# Sequence changes in a minibinder against a RepB family plasmid replication initiator protein

The target is a RepB family plasmid replication initiator protein from Parasutterella; the sequence shown may be one domain of it.

Target sequence: MKTKSKSGTLYKEDILQSVLELTAVQAEILSFILSGKTSDAIDLKAFYPVTAADISLLRDMEPQLAFETLQKESSSLFDQFVMIRGGIEAESDEDMEFYRWLGQLRYYEDDKAVGYLFSDMVKLYLPDILKSLQIREKKSSPIQRELGLFGDESGN

Starting binder, an 80-residue minibinder: MLDKEDLKGLSAEERIKKISEFYAKKLEEAFEKLEEMAKKGKLSDEELMYEMRLARRQANLRTLQAYFEVREEEAKKKKQ

Computed backbone of the complex, before any changes:
Amino acid sequence: MKTKSKSGTLYKEDILQSVLELTAVQAEILSFILSGKTSDAIDLKAFYPVTAADISLLRDMEPQLAFETLQKESSSLFDQFVMIRGGIEAESDEDMEFYRWLGQLRYYEDDKAVGYLFSDMVKLYLPDILKSLQIREKKSSPIQRELGLFGDESGN
Amino acid sequence: MLDKEDLKGLSAEERIKKISEFYAKKLEEAFEKLEEMAKKGKLSDEELMYEMRLARRQANLRTLQAYFEVREEEAKKKKQ
């Protein structure tokens, strides 16, 4: 049987593009939840909490605005598709898969929080997602990269 | 400068405090360097404000990443 070609690089480019299309708040939330994790650490049955207080700290926002921002950004993230060509389980670069970042989004009104249930795409592609988040962060300011005070430049 | 070995044996509150102090100090260092660049004419006023805002956001993000790790560890202890 004649095999179709698969470069092994297109899905990485697609993941990077999907990460670049996130809003700054969305990318920051994913960063503080996922950074430092291996795929084994991602529990596809757990809701990962994000609170208005987290957003207040992250963005220097008043609490009410932080919760409104959290709700808007989370809903927007839930609505996003991620298209991947030639993914890990695909047979060729022509095979396309469509994923979500989140399988479920849960609101905790009394706690001013949301819960993220990650899709299996996040677990399967976590190394590429983390690399893409780092690339995005470094692109935001060459000056911050040269300063080297906050990034993973020293050891990742 | 912050070494995870320096956090071993500390309570959750003590770890959060040390992490917050570490990144507050790094942010102060970043502001000093950015202000020096602006005084030398390497940054406009707009660029300085942008870079200072970005530095603050990066410091806050790193604090939250570390805080999230502490929060997850404490949640595991309560399930035992």

Every structure and every binding outcome described here is a computed estimate, not a measurement, and would need experiments to confirm it.

## L34I and Q58G

Two substitutions are made together in the binder. L34, on helix 1, packs against the target's L147. Q58, on helix 2, lies against the target's Q144 and F150. The predicted outcome for binding is an improvement, and a plain one, so both changes are carried forward.

The new side chains do little themselves: I34 only grazes the target's Q144, L147 and L149, and G58 is just within reach of E137 and F150. Elsewhere, binder A30 now packs on the target's L149, M37 reaches L147, and R62 forms a salt bridge with D152. In exchange, K26 loses its hydrogen bond and packing at L149, and R62 loses its hydrogen bond to the backbone of F150. These mixed shifts don't clearly explain the gain, and the pair cannot be split into separate contributions.

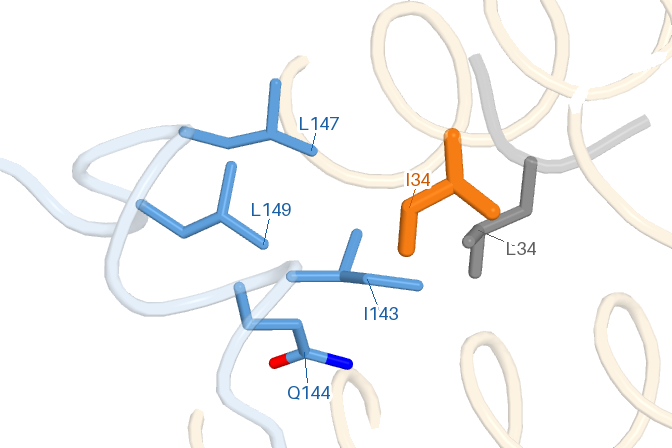
L34I in the binder, with the old side chain in gray, the new one in orange, and the target's I143, Q144, L147 and L149 in blue. Here and below, any dashes link polar atoms that lie close in one sampled model; the description keeps to bonds found in a majority of the models.

## R57K

R57 sits on helix 2 of the binder, packed against the target's E28, L58 and R59. It forms a salt bridge with E28 but also lies close to the like-charged R59. With R57K, the modelled grip on the target loosens plainly, and the working design keeps its arginine.

K57 retains both the salt bridge with E28 and the awkward proximity to R59. What disappears is the packing. Lysine carries the same charge on a slimmer end group, so the likely loss is contact surface rather than charge pairing.

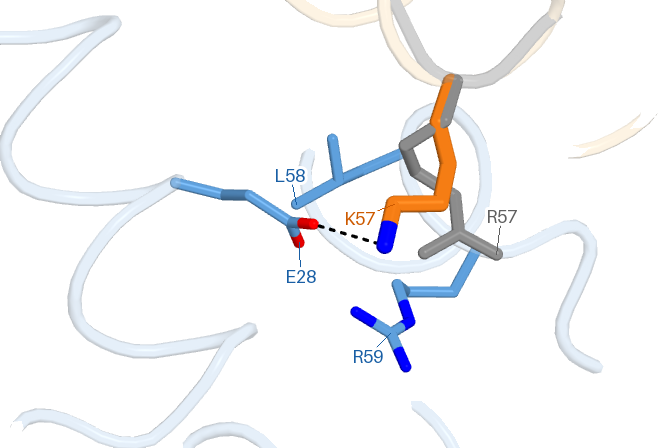
R57K in the binder, beside the target's E28, L58 and R59.

## Q65K

Further along helix 2, Q65 packs on the target's F32 and S35 and hydrogen-bonds to S35. The Q65K variant shows essentially unchanged predicted binding, and Q65 stays in the working design.

K65 still packs on F32 and S35, adds contact with S31, and hydrogen-bonds to S31 instead of S35. One polar contact seems to replace another, which would fit the level result. This patch of target serines apparently accepts either long polar side chain.

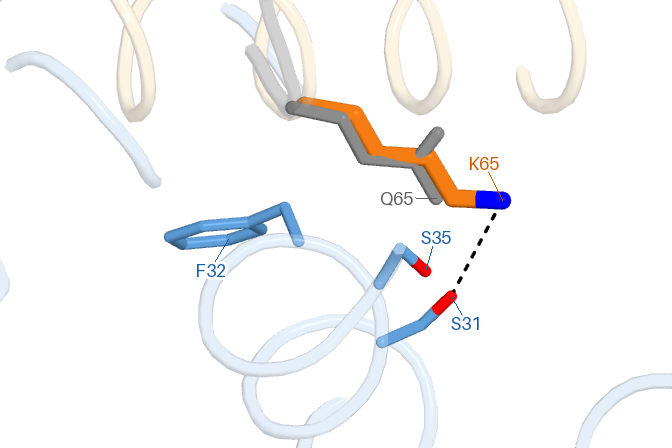
Q65K in the binder, beside the target's S31, F32 and S35.

## L54V

L54, on helix 2, packs against the target's S140 in the working design. The L54V variant is expected to be about as good a binder as the running best, so the leucine is retained.

V54 packs on the target's Q144 instead. Around it, binder L27 gains packing on F150 and I34 on L149, while R62 trades its salt bridge with D152 for a hydrogen bond to the backbone of F150. A slightly smaller hydrophobic side chain is probably tolerated because the contact here is modest to begin with.

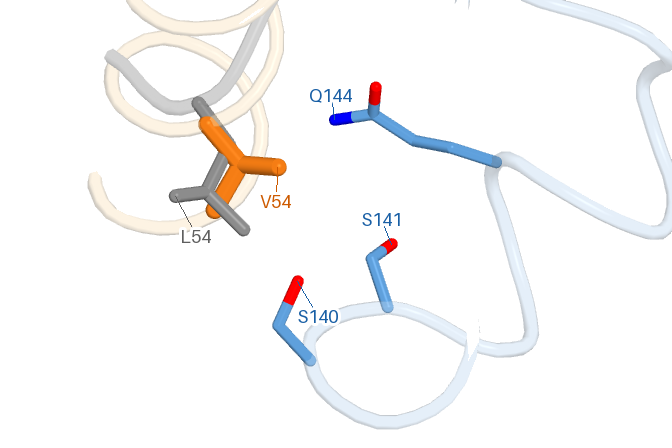
L54V in the binder, beside the target's S140, S141 and Q144.

## E51Y and L61M

Two helix 2 residues change at once. E51 hydrogen-bonds through its side chain to the target's S141 and Q144, packs on I143, and makes a further hydrogen bond to Q144 through its own backbone. L61 nestles among the target's E28, S31, F32 and L58. Together, E51Y and L61M are predicted to weaken binding severely, and neither is kept.

The model offers no trustworthy placement for this variant, so its new contacts cannot be read. Tyrosine lacks glutamate's charge and is much bulkier, which could disrupt a polar site, but this step alone cannot say which substitution does the harm.

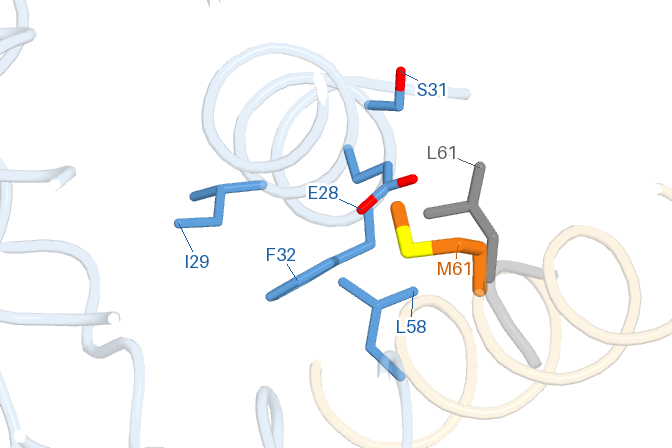
L61M in the binder, laid onto the earlier design's pose, beside the target's E28, I29, S31, F32 and L58.

## Y50F

Y50, on helix 2, hydrogen-bonds to the backbone of the target's S140. Y50F removes only the hydroxyl group. In terms of binding the target, the change presumably leaves the binder on par with the working design, which continues with Y50.

F50 makes only marginal contact with S140, and the hydrogen bond is gone. Its loss without a visible penalty suggests that this bond contributes little to the predicted binding.

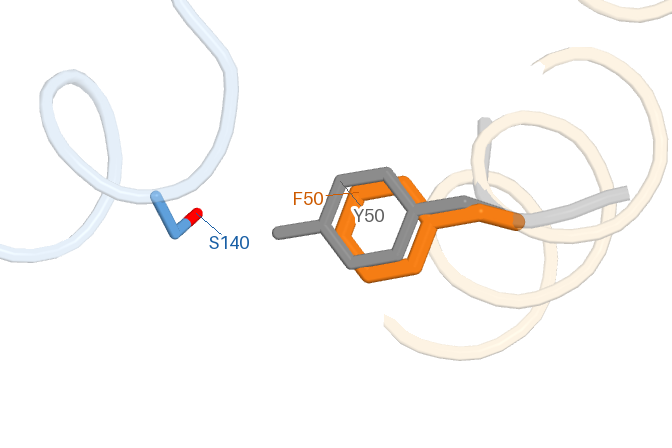
Y50F in the binder, beside the target's S140.

## R71S

Near the far end of helix 2, R71 forms a salt bridge with the target's D54. R71S is made in the binder, and the predicted outcome is a steep decline. R71 remains.

No dependable pose emerges for S71. Serine is short and uncharged, so it cannot replace the salt bridge with D54, and that is the likeliest reason for the drop.

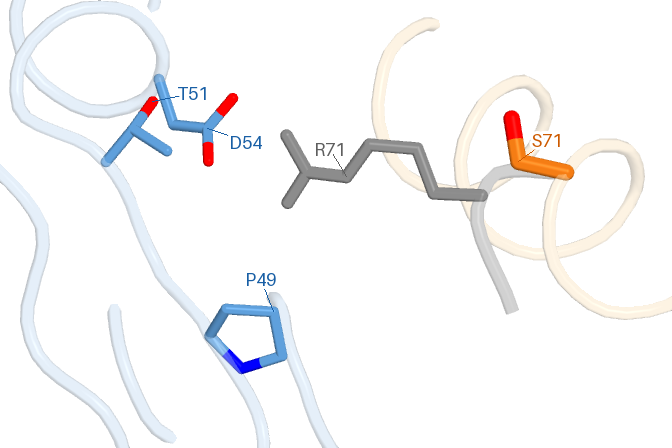
R71S in the binder, beside the target's P49, T51 and D54.

## K26R

K26, on helix 1, packs on the target's F150. With K26R, the modelled grip neither tightens nor loosens to any meaningful degree, and the lysine stays.

R26 packs on F150 just as K26 does. The surroundings shift as they did with L54V: L27 packs on F150, I34 packs on L149, and R62 exchanges its salt bridge with D152 for a hydrogen bond to the backbone of F150. Both side chains are long and positively charged, so their equivalence here is unsurprising. The step also suggests that the R62–D152 salt bridge can be given up without much cost.

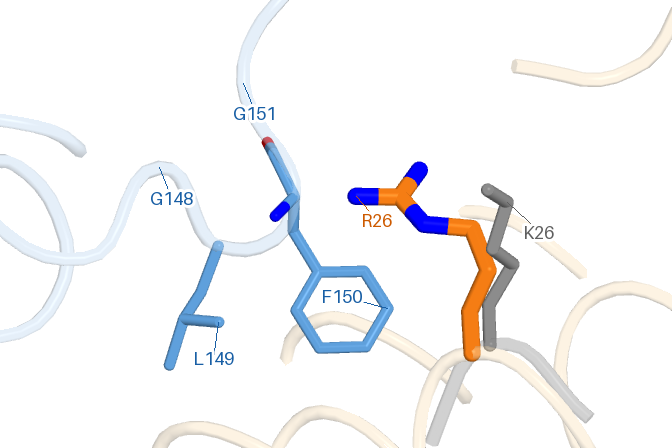
K26R in the binder, beside the target's G148, L149, F150 and G151.

## E51N

This step changes E51 alone, with its side-chain hydrogen bonds to the target's S141 and Q144, its packing on I143 and its backbone hydrogen bond to Q144. The E51N variant shows sharply reduced predicted binding, and E51 is retained.

N51 still packs on I143, and its backbone still bonds to Q144. The side-chain hydrogen bonds to S141 and Q144 are missing. The R62–D152 salt bridge is lost too, but that loss accompanied level results before. The shorter, neutral asparagine probably fails because it cannot restore glutamate's side-chain bonds.

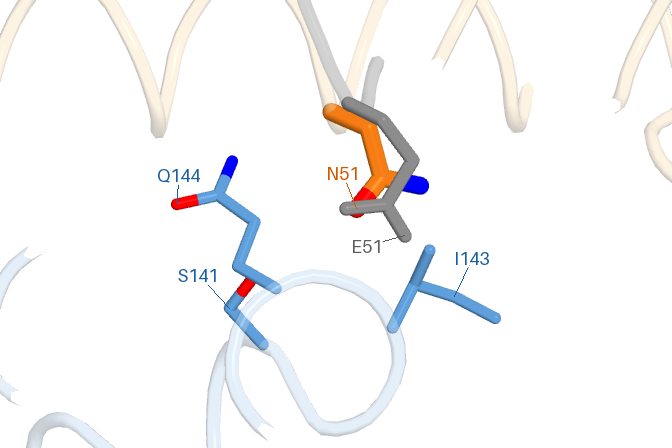
E51N in the binder, beside the target's S141, I143 and Q144.

## R71I

R71 and its salt bridge with the target's D54 come up again, this time with a greasy replacement. The R71I variant is predicted to be a far worse binder than the running best, so the arginine stays.

The placement of I71 is too uncertain to interpret. Isoleucine is larger than serine but equally uncharged, and both fail badly. That fits the idea that positive charge opposite D54 matters more than bulk.

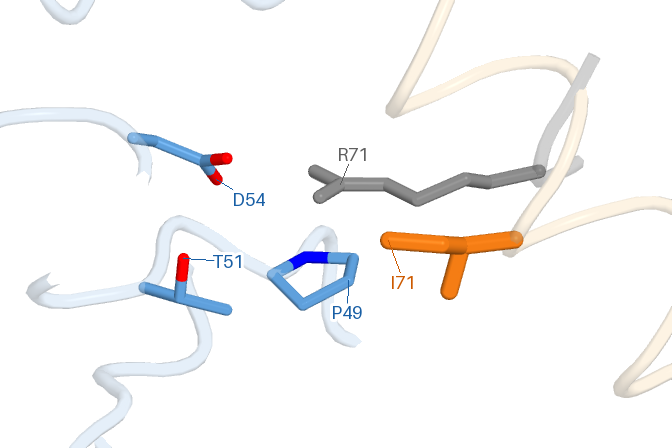
R71I in the binder, beside the target's P49, T51 and D54.

## L64I

L64, on helix 2, packs into a cluster formed by the target's F32, D54, L57 and L58. L64I in the binder is expected to weaken binding drastically, and the leucine is kept.

The variant yields no reliable contacts. Leucine and isoleucine are equally hydrophobic and nearly equal in size, so the problem is more likely shape: isoleucine branches closer to the backbone and may not fill the same space.

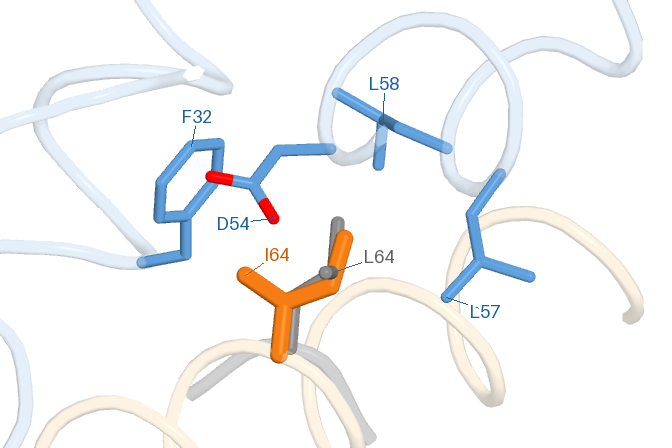
L64I in the binder, beside the target's F32, D54, L57 and L58.

## L64Y

The same leucine, with the same four target neighbors, is now replaced by a large aromatic residue. L64Y presumably makes the binder far inferior to the working design, which still carries L64.

Again the pose is not dependable. Tyrosine is bulkier than leucine and has a polar hydroxyl, either of which could suit a close hydrophobic contact poorly. Taken with L64I, this points to a site that is strict about side-chain shape.

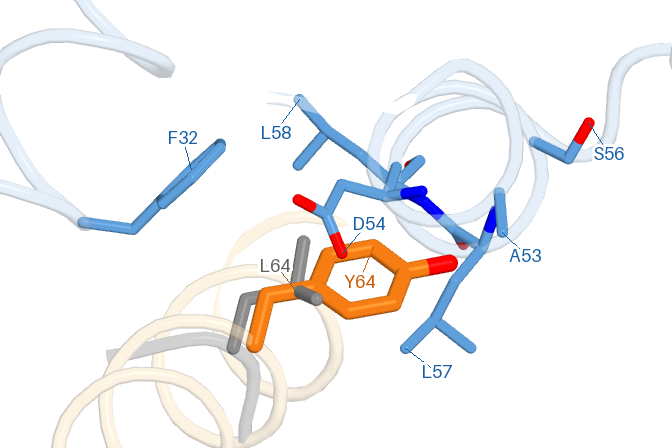
L64Y in the binder, laid onto the earlier design's pose, beside the target's F32, A53, D54, S56, L57 and L58.

## M1N

M1 lies in the loop at the start of the binder and makes only slight contact with the target's F150 and G151. M1N is made, and the predicted outcome is no real change. M1 stays.

N1 has no lasting contact with the target, while binder I34 gains packing on L149 and A55 on F150. A residue contributing so little can probably be exchanged at little cost.

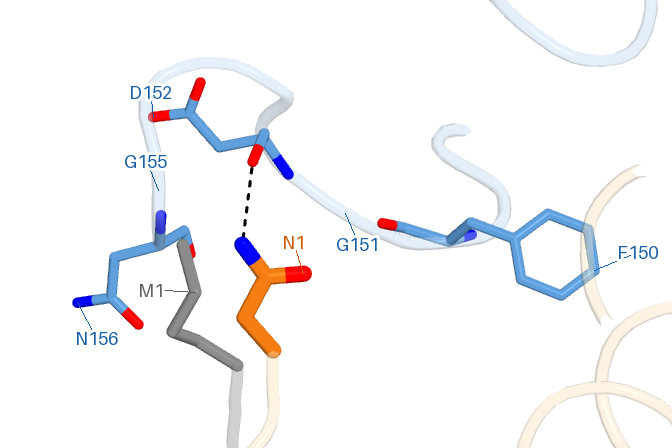
M1N in the binder, beside the target's F150, G151, D152, G155 and N156.

## E51D

E51 is tested once more, still holding the target's S141, I143 and Q144. E51D keeps the negative charge but shortens the side chain. The modelled grip loosens dramatically, and glutamate stays in the working design.

D51 packs on I143 but loses every hydrogen bond to S141 and Q144, including the one from its own backbone. Since the charge is preserved, the likely fault is length: aspartate seems too short for this site.

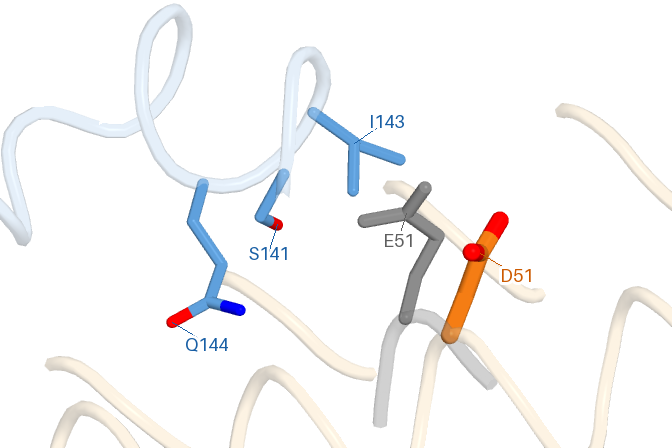
E51D in the binder, beside the target's S141, I143 and Q144.

## L54F and R56H

Two nearby helix 2 residues change together. L54 packs on the target's S140, while R56 has only a faint contact with D60. The double variant shows strongly reduced predicted binding, and both original residues remain.

Neither new side chain can be placed with confidence. Phenylalanine is bulkier than leucine and might crowd the site, whereas the smaller valine was tolerated. Still, R56H was never tried alone, so the blame cannot be assigned.

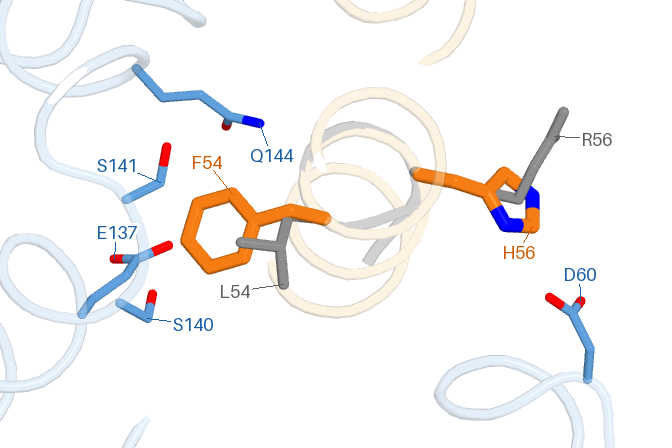
L54F and R56H in the binder, laid onto the earlier design's pose, beside the target's D60, E137, S140, S141 and Q144.

## M1Q and A55T

M1 grazes the target's F150 and G151, and A55, on helix 2, sits at the margin of Q144 and F150. With M1Q and A55T together, the binder is predicted to be plainly worse than the running best. Neither change is adopted.

Q1 now brushes G155 and N156. T55 packs on F150 and hydrogen-bonds to Q144, but E51 loses both of its hydrogen bonds to Q144, and K26 no longer packs on F150. L54 gains a backbone hydrogen bond to Q144. Perhaps T55 competes with E51 for the same target residue, though the two substitutions are not separated.

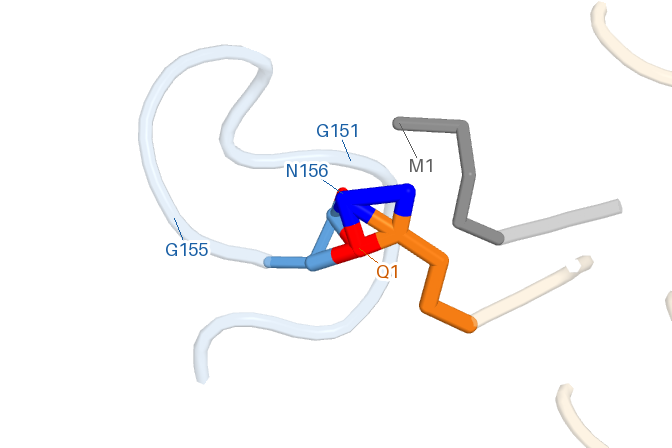
M1Q in the binder, beside the target's G151, G155 and N156.

## I16M

I16, on helix 1, has no steady contact with the target. I16M in the binder is predicted to strengthen binding by a clear step, and M16 joins the working design.

M16 does not touch the target either, so the contacts offer no explanation. An indirect effect within the binder is possible but not shown.

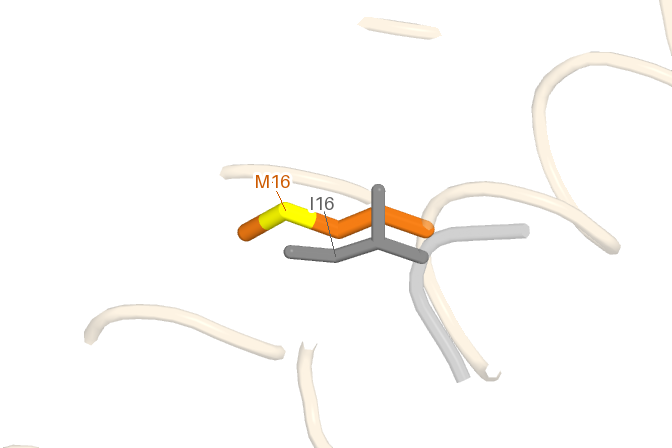
I16M in the binder, with no target residue close enough to be drawn.

## F68Y

F68, on helix 2, packs on the target's F32, I33, Y48 and P49. F68Y presumably makes the binder superior to the running best, again by a clear step, and Y68 is carried forward.

Y68 keeps its packing on F32, I33 and P49, gives up Y48, and gains a hydrogen bond to the backbone of P49. The likely advantage is that tyrosine retains the aromatic ring while its hydroxyl adds a polar contact.

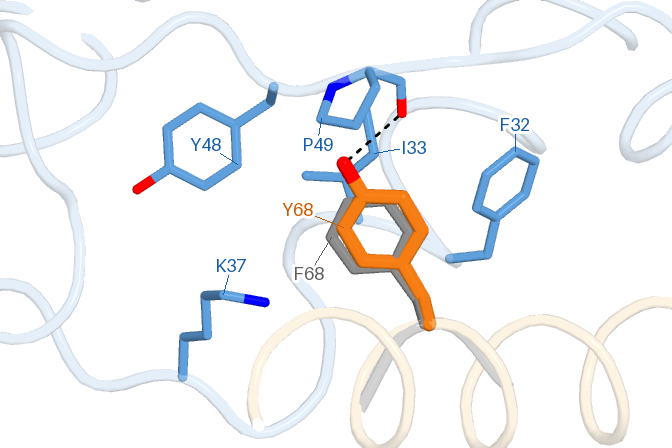
F68Y in the binder, beside the target's F32, I33, K37, Y48 and P49.

## L27E and N60M

One change falls on each helix. L27, on helix 1, only skims the target's F150. N60, on helix 2, packs on L58 and hydrogen-bonds to the backbone of L57. For the pair, the predicted outcome is a severe decline, so L27 and N60 stay.

E27 remains at the edge of F150. M60 packs on L57 and L58 but has lost the hydrogen bond, and nearby R57 and L61 lose packing on R59 and S31. Methionine cannot replace asparagine's polar contact, a plausible cause, but the acidic E27 beside a hydrophobic residue could also contribute.

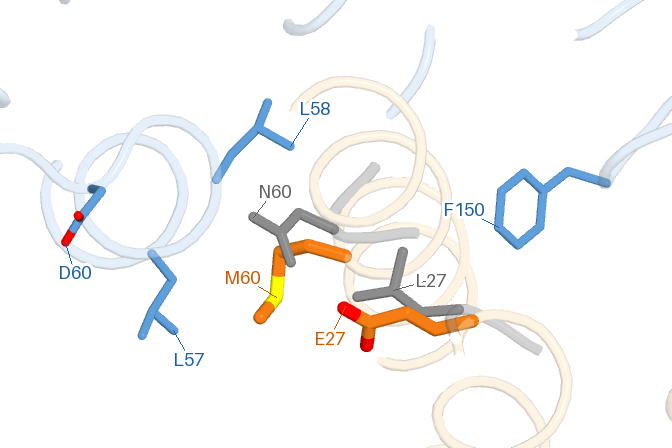
N60M and L27E in the binder, beside the target's L57, L58, D60 and F150.

## The best design

The best design overall is the one reached with F68Y. It carries L34I, Q58G, I16M and F68Y, and is predicted to bind far better than the starting binder.

Best binder sequence: MLDKEDLKGLSAEERMKKISEFYAKKLEEAFEKIEEMAKKGKLSDEELMYEMRLARRGANLRTLQAYYEVREEEAKKKKQ

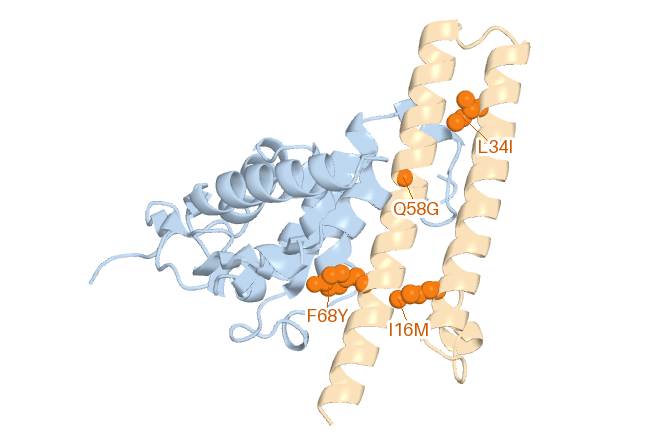
The whole final complex, with the target in pale blue, the binder in pale orange, and the side chains that differ from the start as orange spheres.

## What this target wants from a binder

The predictions favor a binder whose second helix carries most of the interface. Position 51 wants glutamate: the target's S141 and Q144 call for an acceptor-bearing side chain of full length, and both asparagine and the shorter aspartate fail. Position 71 wants a positive charge opposite D54; neither serine nor isoleucine will do, though lysine is untested.

Position 64 wants leucine against F32, D54, L57 and L58, since even isoleucine is heavily penalized. At position 68, an aromatic ring with a hydroxyl is favored, combining packing on F32 and I33 with a hydrogen bond to P49. Arginine is preferred to lysine at position 57, where its broader packing appears to matter.

Other places are more forgiving. Position 65 accepts glutamine or lysine, position 26 lysine or arginine, position 50 tyrosine or phenylalanine, and position 54 leucine or valine. Helix 1 adds mainly hydrophobic contact with I143, L147, L149 and F150.

Some lessons stay tentative because changes came together: keeping asparagine at 60, leucine at 61 and alanine at 55, and avoiding a bulky aromatic at 54. The benefits of I16M and of the L34I and Q58G pair are not explained by contacts, so they are weaker guides to other designs. The safest course the predictions suggest is to preserve the exacting polar and hydrophobic contacts of helix 2, and to explore variation where the interface is loose.